# Side-chain preferences at a nanobody interface with a ChsH2 OB-fold protein

Target, a bacterial ChsH2 C-terminal OB-fold domain-containing protein: MENMANKVARIPNLVDWSTGEVRLMSAKCNSCGTYFFPREHYQHRPGCSREGVENVLLPHKGKLASYTIQYYPCPAPFKTEKKITPYGIGLVEFEDEKIQVAGIITDTDLKSLKMGMEMETTILEMFTNEEKQQVVTWAFKAVK

Starting nanobody: EVQLVESGGGLVQAGGSLRLSCVASGIDLEFSYLAWYRQPPGNERDWVATIFLIFTQYADSVKGRFTVSRDNAKNTLYLQMNSLEPEDTATYYCWDLFDNIWGQGTLVTVSS

Predicted structure:
């Protein structure tokens, strides 16, 4: 079981793992119901204000809307071993929220990828900082 | 350290086109999560477009008119703006999510 105690998010308030499941922090406009990830992607409409935009956790799972396979190593800032190729990159759709979020696909047999399959949100290590903490960002993996 | 420098802003007539550049140093843009934002005079900063690897996303207000792209050899992010409208007048910023770094901005003024 992966230990979360020594992990820190690269960007605060984008990924939440406090409930045991990893979830993305989106924003929702309470006037029009539109969801955004990250919060900075919000779009204003007449009658909507920034004050009516709330942080809302996305569901743990979504559906794979699109993907590709990359055959060369991840560049900086990811300082992982050079042997992580190939890897997947996907757009995961959160159907009720009607948004798509791009991310690296990790811990998944790439031959099993197909559009429409269920994906779950997870974290991926970017690097280890000077305090020996794992700096992480969001990613997706296939539901087993 | 990581720096992003925008350029290419200016005065342009409605219906015209302009291409903005964001040159990066200290990072490799190929795997960065990059976005363009704009701040109209007297308003908050609004999201315009995002590019992450092969995926692009656009704000509804610019869809079909703006194209975000990246030239990895020049370590440069671009925003091609076509069919410009006076409402596109703003200071445009590029943003790198993973490093949480913003550029200084470049002003675009669209006259009627």
């Amino acid at each position: 079981m992966e230990n979360m105690a020594n992990k820190v998010a690269r960007i605060p308030n984008l990924v939440d793992w406090s409930t045991g499941e990893v979830r993305l922090m989106s924003a929702k406009c309470n006037s029009c119901g539109t969801y955004f990830f990250p919060r900075e992607h919000y779009q204003h409409r007449p009658g909507c204000s920034r004050e009516g935009v709330e942080n809302v956790l996305l569901p743990h799972k979504g559906k794979l809307a699109s993907y590709t396979i990359q055959y060369y190593p991840c560049p900086a800032p990811f300082k992982t071993e050079k042997k992580i190729t190939p890897y997947g990159i996907g757009l995961v759709e959160f159907e009720d929220e009607k948004i798509q979020v791009a991310g690296i696909i990790t811990d998944t047999d790439l031959k099993s990828l197909k559009m429409g399959m269920e994906m779950e949100t997870t974290i991926l290590e970017m690097f280890t900082n000077e305090e020996k903490q794992q700096v992480v960002t969001w990613a997706f993996k296939a539901v087993k | 350290e990581v720096q992003l420098v925008e350029s290419g802003g200016g005065l342009v007539q409605a219906g015209g086109s302009l291409r903005l550049s964001c040159v990066a140093s200290g990072i490799d843009l190929e795997f960065s999560y990059l976005a363009w934002y704009r701040q109209p005079p007297g308003n908050e900063r609004d999201w315009v477009a995002t590019i992450f690897l092969i995926f692009t996303q656009y704000a509804d207000s610019v869809k079909g008119r703006f194209t975000v792209s990246r030239d990895n050899a020049k370590n440069t992010l671009y925003l091609q703006m076509n069919s410009l409208e006076p409402e596109d007048t703003a200071t445009y910023y590029c943003w790198d999510l993973f490093d949480n770094i913003w550029g200084q901005g470049t002003l675009v003024t669209v006259s009627s």

The site consists of a strand surface that includes target Thr68, Ile89, Leu91, Ala102 and Trp138, bordered by loops that carry Arg10, Leu14, Glu40, His41 and the stretch from Pro75 to Phe78. In the starting model, the binder's CDR1 lies near Pro75 and Trp138, CDR2 covers the strands around Ile89, and CDR3 reaches Arg10 and Trp138. Framework residues meet the loop around His41. Residues are numbered sequentially along each chain, without an antibody numbering scheme.

All structures and binding outcomes here are computed predictions, and none has been tested experimentally. Each trial is built on the incumbent, the best design up to that point, and compared with it.

## CDR1 and CDR3 around target Pro75 and Trp138

Trial 1 combines p.Tyr33Gln in CDR1 with p.Phe98Arg in CDR3, and predicted binding is greatly reduced. In the starting design, binder Tyr33 rests against target His41 and Trp138. Binder Phe98 contacts target Pro77, Met126 and Trp138, while its backbone hydrogen-bonds to Arg10. The variant cannot be placed reliably on the target, so its contacts are unknown. Replacing two aromatic rings with polar groups plausibly removes nonpolar packing around Trp138, but the damage cannot be assigned to either substitution alone.

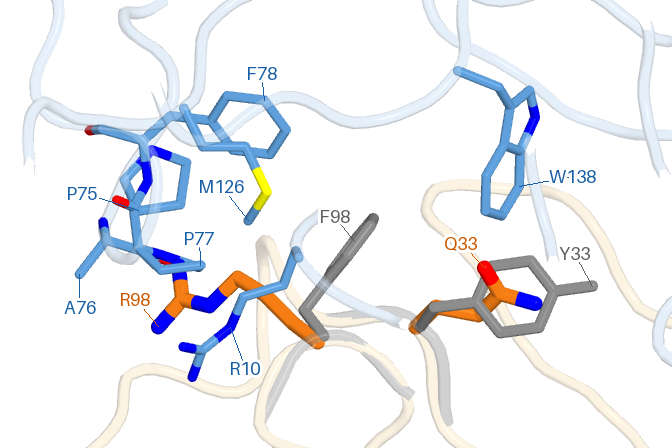
The p.Tyr33Gln and p.Phe98Arg variant is laid onto the earlier pose near target Arg10, Pro77 and Trp138, with old side chains gray, new ones orange and target residues blue. Throughout, dashed lines are the polar contacts of just the one model drawn; some don't hold up in repeat predictions, and the text doesn't count them.

Trial 2 introduces p.Phe31Pro in CDR1 and is predicted to boost binding. Binder Phe31 touches only target Pro75, whereas Pro31 lies along Pro75, Ala76 and Pro77, and the neighbouring binder Glu30 also reaches Pro75. Proline is compact and restricts the backbone, which may let CDR1 settle closer to this proline-rich target loop. The variant becomes the incumbent.

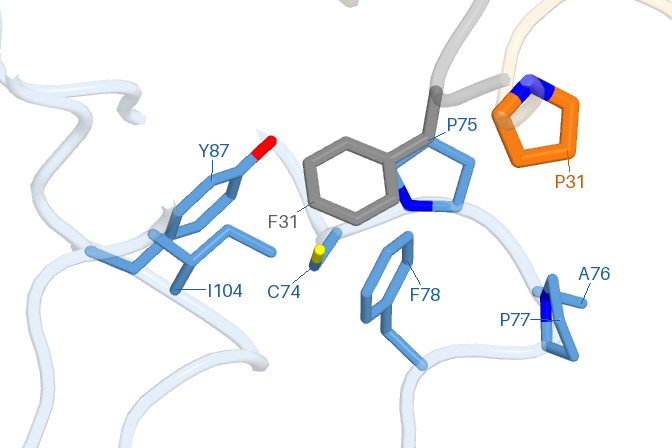
The p.Phe31Pro substitution is shown beside target Pro75, Ala76, Pro77 and Phe78.

Trial 3 pairs p.Ala59Arg in CDR2 with p.Phe98Leu and ranks lower. Binder Ala59 only grazes target Gln43, while Arg59 lies against it and hydrogen-bonds to the backbone of Tyr42. Binder Leu98 keeps the backbone hydrogen bond to target Arg10 but loses the contacts that Phe98 makes with Phe78 and Trp138 in the incumbent. Binder Pro31 also loses target Ala76 and Pro77. The lost packing may outweigh the new polar contact, although the two substitutions are not separated.

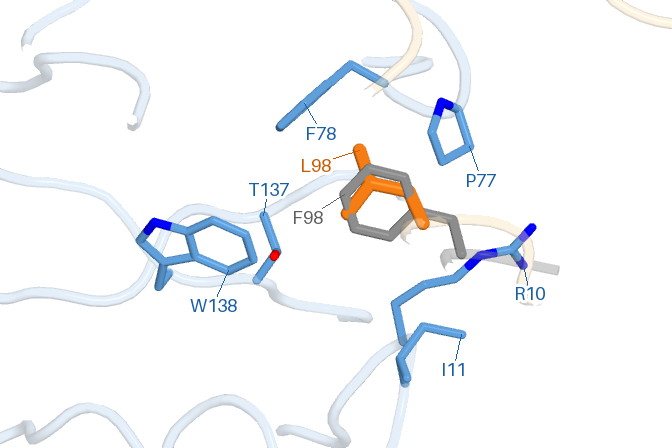
The p.Phe98Leu substitution is shown with target Arg10, Pro77, Phe78 and Trp138.

With p.Tyr33Val in trial 4, predicted binding is essentially unchanged. Binder Tyr33 spans target Pro38, His41 and Trp138, and the smaller Val33 keeps only Trp138. The hydrogen bond from binder Trp47 to target His41 disappears, while small additions elsewhere include binder Pro31 against target Phe78. A nonpolar contact with Trp138 thus seems sufficient at position 33. The incumbent keeps its tyrosine.

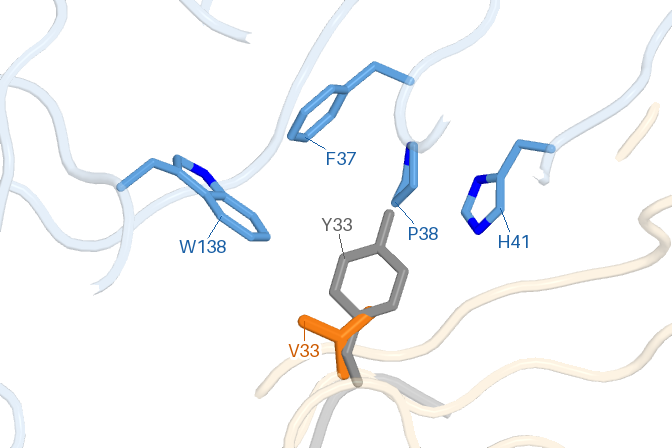
The p.Tyr33Val substitution is shown with target Pro38, His41 and Trp138.

## CDR3 between target Arg10, Leu14 and Glu40

Trial 5, p.Leu97Val, is predicted to impair binding. Binder Leu97 reaches target Leu14, whereas the shorter Val97 touches Trp138 instead. The contacts of binder Glu30 with target Pro75 and binder Tyr33 with target Pro38 are also lost, despite some gains elsewhere. Valine remains hydrophobic, so its shorter reach and branching close to the backbone are the likelier problems.

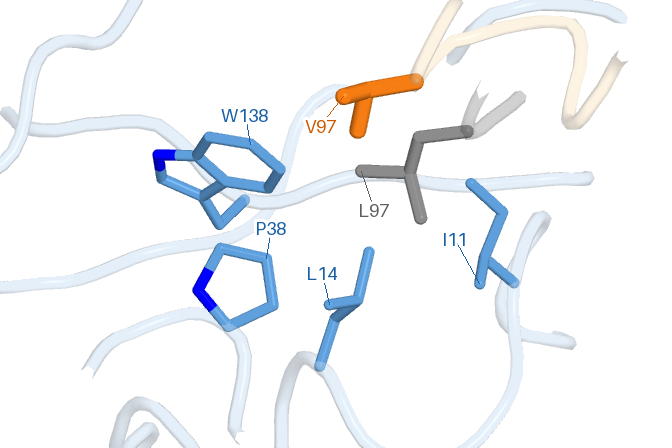
The p.Leu97Val substitution is shown among target Ile11, Leu14, Pro38 and Trp138.

Trial 6 makes p.Phe98Leu together with p.Asp99Glu, and the pair is expected to hurt binding. Binder Leu98 again keeps its backbone bond to target Arg10, but exchanges Phe78 and Trp138 for Met126. Binder Glu99 preserves the salt bridge that Asp99 forms with Arg10, adds a backbone hydrogen bond to it, and touches target Ala76 and Pro77. Binder Pro31 loses those same two residues, so the longer acid may be competing with CDR1 for space. Both Leu98 variants rank lower, but neither tests the leucine alone.

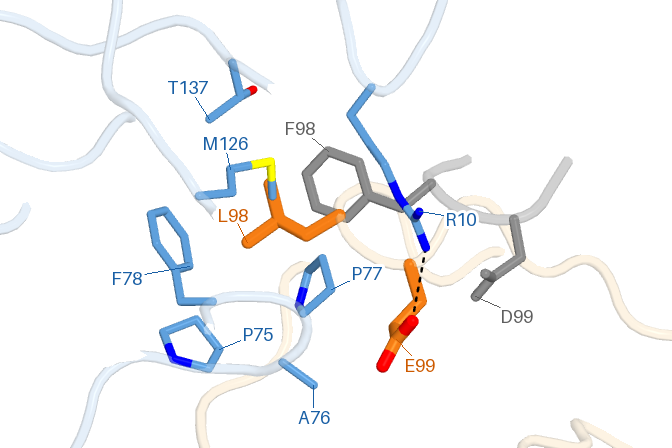
The p.Phe98Leu and p.Asp99Glu substitutions are shown near target Arg10, Ala76, Pro77 and Met126.

In trial 7, p.Leu97Tyr is predicted to diminish binding. Binder Tyr97 retains the leucine's contact with target Leu14, extends to Ile11, Thr137 and Trp138, and hydrogen-bonds to Thr137. Across the interface, however, binder Glu30, Pro31 and Tyr33 lose target Pro75, Pro77 and Pro38, respectively. The local contacts do not explain the decline. One possibility is that accommodating the larger ring unsettles CDR1.

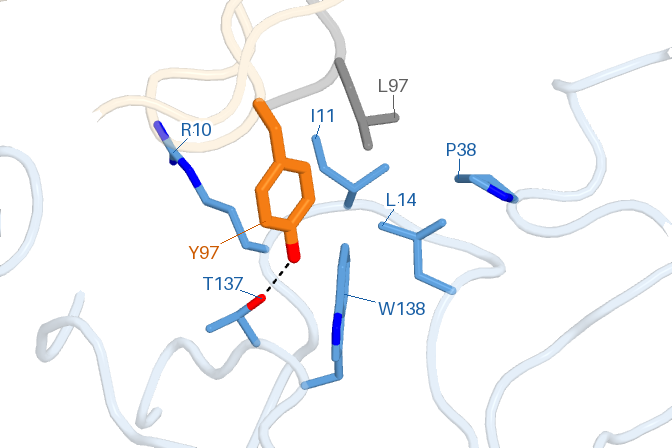
The p.Leu97Tyr substitution is shown with target Ile11, Leu14, Thr137 and Trp138.

Trial 8 tests p.Phe98Thr alone, and predicted binding is reduced. Binder Thr98 still hydrogen-bonds to target Arg10 through its backbone, but touches Ala76 in place of Phe78 and Trp138. CDR1 again loses contacts with the target's prolines. Because the backbone bond survives, the result suggests that the phenyl ring itself matters, probably by filling the space beside the target's aromatic residues. This agrees with the paired trials at position 98.

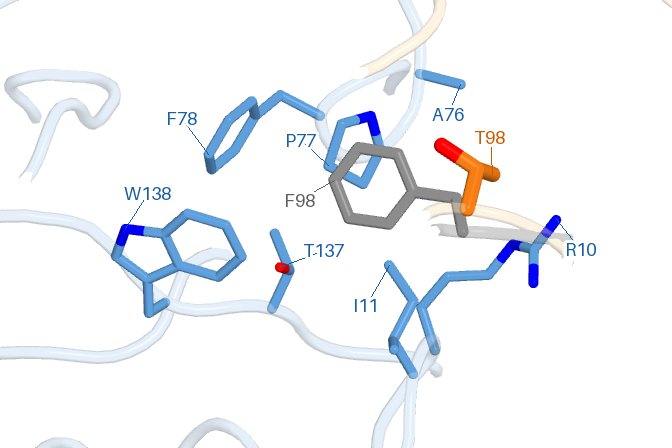
The p.Phe98Thr substitution is shown with target Arg10, Ala76, Phe78 and Trp138.

The p.Leu97Lys variant of trial 9 also ranks lower. Binder Lys97 leaves target Leu14, lies against Ile11 and forms a salt bridge with Glu40. The whole binder shifts, so that its Tyr33 loses target Trp138 and its Phe52 loses target Ala102. The charge apparently finds a partner at the expense of the original packing. With shorter, larger and charged replacements all faring worse, leucine seems to offer the best size and character at position 97.

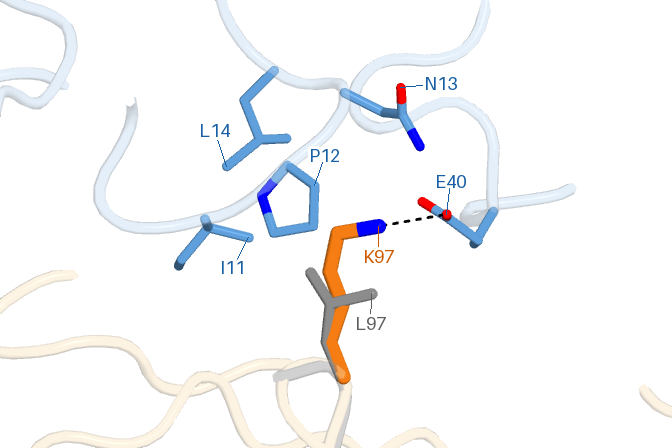
The p.Leu97Lys substitution is shown near target Ile11, Leu14 and Glu40, with the old binder laid onto the new pose.

Trial 10 places p.Trp95Val at the base of CDR3 and is predicted to impair binding. Binder Trp95 rests against target Glu40, whereas Val95 has no consistent partner on the target. Other interactions go too: binder Trp47 and Phe98 lose their hydrogen bonds to target His41 and Arg10, and binder Leu97 loses target Leu14. These wider losses suggest that a bulky residue at position 95 helps to hold CDR3 and the adjacent framework in place.

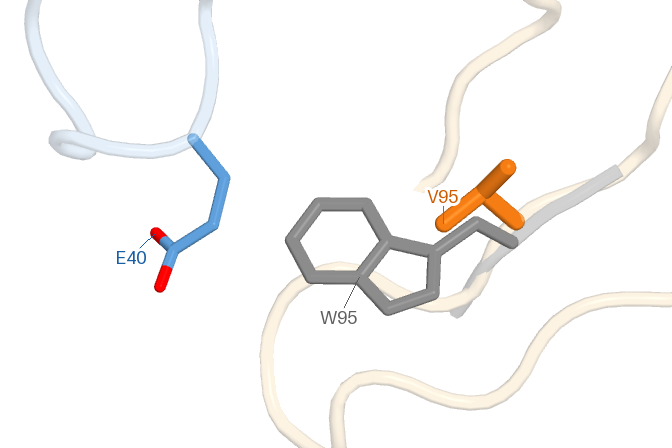
The p.Trp95Val substitution is shown beside target Glu40.

## The CDR1 backbone at target Ala76

Trial 11 introduces p.Glu30Pro, and predicted binding is improved. Binder Glu30 lies against target Pro75, whereas Pro30 forms a main-chain hydrogen bond with Ala76. Binder Ser32 now contacts Pro75 and also hydrogen-bonds to the Ala76 backbone, while Pro31 gives up Ala76 and Pro77. The consecutive prolines probably favor a CDR1 shape that presents its backbone to the target loop. Proline has no amide hydrogen, so its own bond would use the carbonyl oxygen. This variant is the new incumbent, carrying Pro30 and Pro31.

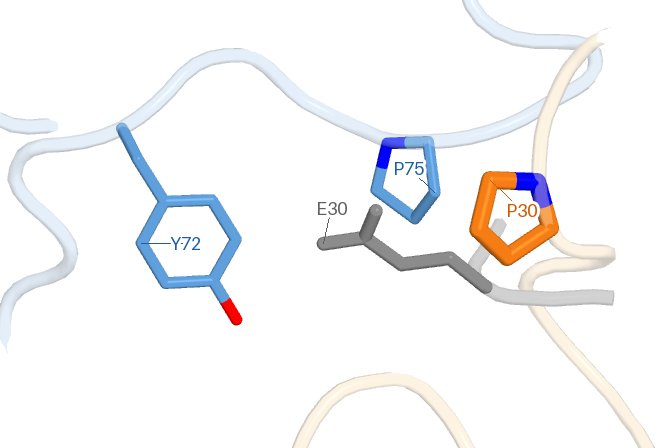
The p.Glu30Pro substitution is shown with target Tyr72 and Pro75.

## The strand surface and its bordering loops

Trial 12 combines p.Phe55Ser in CDR2 with p.Trp95Phe and ranks higher. Binder Phe55 covers target Ser66, Ile89, Gly90, Leu91 and Ala102, while Ser55 only brushes Ile89 and Ala102. Its binder neighbours take up part of that surface, with Ile54 reaching Ile89 and Gln57 reaching Leu91. Binder Phe95 lacks the tryptophan's contact with target Glu40, and binder Tyr37 and Thr50 lose hydrogen bonds to target Glu40 and His41.

The contacts do not account for the gain, and this trial alone cannot apportion it. Since both Val95 and Phe95 lose Glu40, that contact is unlikely to explain their different outcomes; phenylalanine may preserve supporting bulk that valine lacks. Both substitutions pass into the incumbent.

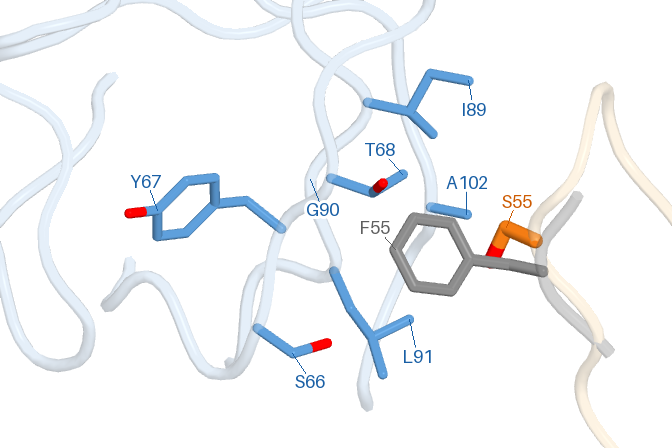
The p.Phe55Ser substitution is shown over target Ser66, Ile89, Gly90, Leu91 and Ala102.

Trial 13, p.Asp99Asn, leaves predicted binding about the same. The salt bridge between binder Asp99 and target Arg10 becomes a hydrogen bond from Asn99. A similarly sized neutral partner therefore appears adequate for this arginine. Asp99 is retained.

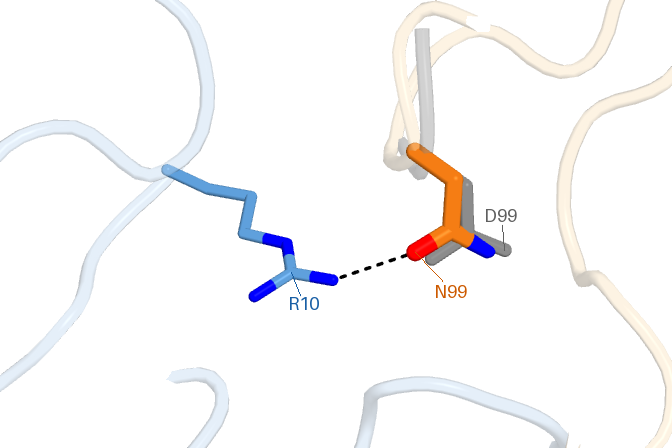
The p.Asp99Asn substitution is shown next to target Arg10.

Trial 14 restores two starting residues through p.Pro30Glu and p.Ser55Phe, and is predicted to diminish binding. Binder Phe55 covers the strands again, from target Ser66 and Tyr67 across to Ile89, Gly90 and Leu91. Binder Glu30 returns to target Pro75, and Pro31 regains Ala76 and Pro77. The hydrogen bonds from binder positions 30 and 32 to the Ala76 backbone disappear. This reverses the rearrangement of trial 11 and makes CDR1 the likelier source of the decline.

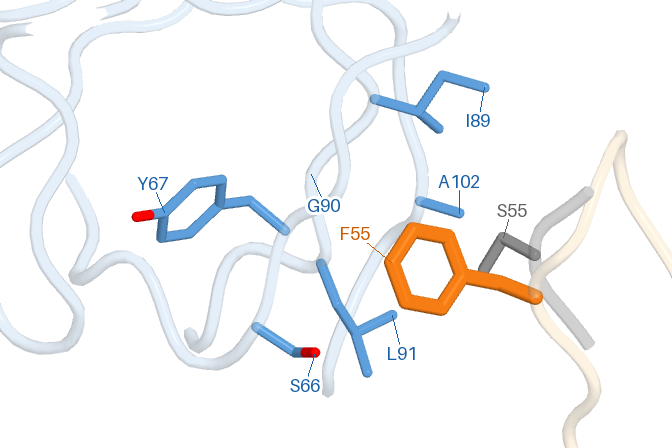
The p.Ser55Phe substitution is shown with target Ser66, Tyr67, Ile89 and Leu91.

In trial 15, p.Tyr33Lys is expected to hurt binding severely. Binder Tyr33 contacts target Trp138, whereas Lys33 turns to Pro38 and hydrogen-bonds to the backbone of target Phe37. The binder moves on the target, and its Pro30 and Ser32 lose their main-chain bonds to Ala76. Given that valine is tolerated in trial 4, the likely cause is a long, charged side chain in a nonpolar setting, more than the loss of the ring.

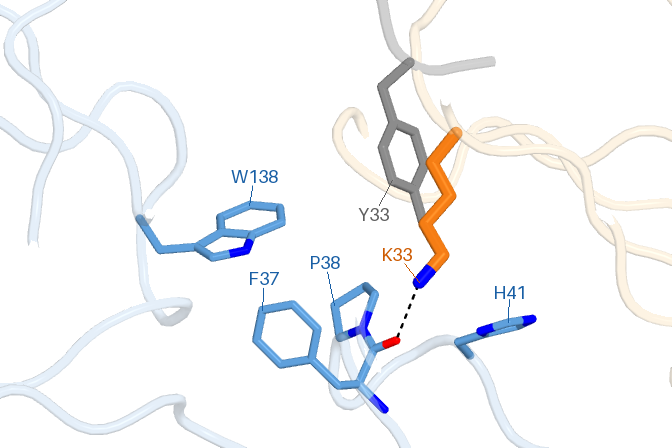
The p.Tyr33Lys substitution is shown with target Phe37, Pro38, His41 and Trp138.

Trial 16 makes p.Ser55Phe alone, with no appreciable change in predicted binding. In place of the serine's light touch, binder Phe55 spreads over target Ser66, Tyr67, Ile89, Gly90, Leu91 and Ala102, while binder Ile54 loses Ile89. The added coverage brings no net benefit, and Ser55 stays. This result also points to p.Trp95Phe as the likely source of the gain in trial 12, and to p.Pro30Glu as the source of the loss in trial 14.

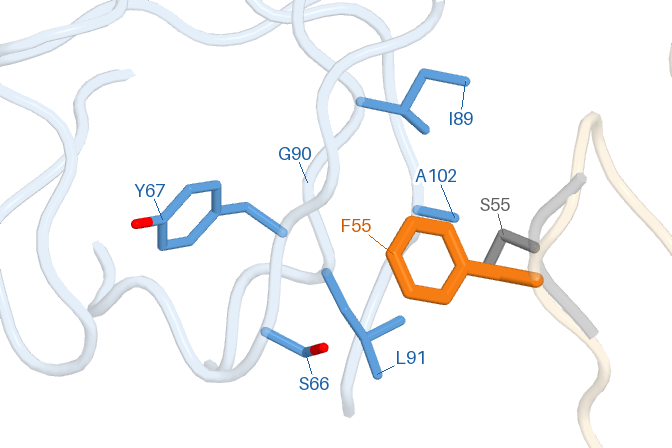
The p.Ser55Phe substitution is shown against target Tyr67, Ile89, Gly90, Leu91 and Ala102.

## The assembled interface

The best design overall is the variant from trial 12, which carries p.Glu30Pro, p.Phe31Pro, p.Phe55Ser and p.Trp95Phe. It ranks far higher than the starting nanobody, and its interface is predicted with confidence.

Final nanobody: EVQLVESGGGLVQAGGSLRLSCVASGIDLPPSYLAWYRQPPGNERDWVATIFLISTQYADSVKGRFTVSRDNAKNTLYLQMNSLEPEDTATYYCFDLFDNIWGQGTLVTVSS

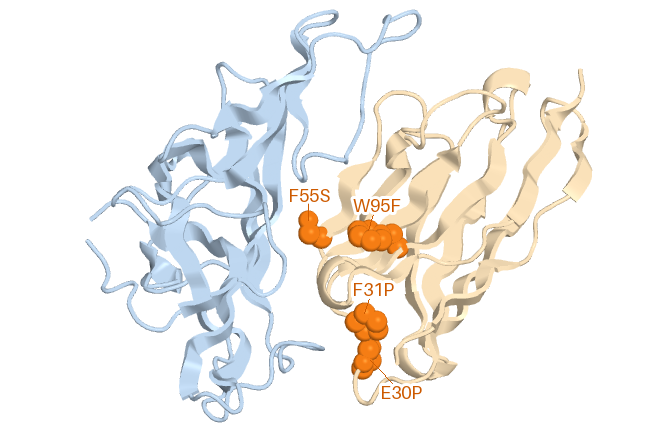
The whole final complex is shown with the target pale blue, the binder pale orange and the side chains that differ from the start as orange spheres.

The predictions favor a CDR1 with prolines at positions 30 and 31, in which Pro30 and Ser32 hydrogen-bond to the backbone of target Ala76. They also favor nonpolar packing around target Trp138 and Leu14, supplied by tyrosine or valine at binder position 33, leucine at 97 and phenylalanine at 98. Binder position 99 can meet target Arg10 with aspartate or asparagine. At position 95, an aromatic residue is preferred, with phenylalanine apparently ahead of tryptophan despite having no steady target contact.

In CDR2, binder Phe52, Leu53 and Ile54 cover the strands around target Ile89 and Ala102, and position 55 accepts serine or phenylalanine. Binder Tyr37 and Trp47 meet target His41, and binder Asp46 forms a salt bridge with target Arg50. Apart from position 55, these residues are never varied, so their preferences remain untested.

The predictions argue against lysine at binder position 33 or 97, valine or tyrosine at 97, valine at 95, and loss of the ring at 98. They give no reward to an extra salt bridge or hydrogen bond that comes with disruption of the packing near target Trp138 or of CDR1's fit against the Pro75 loop.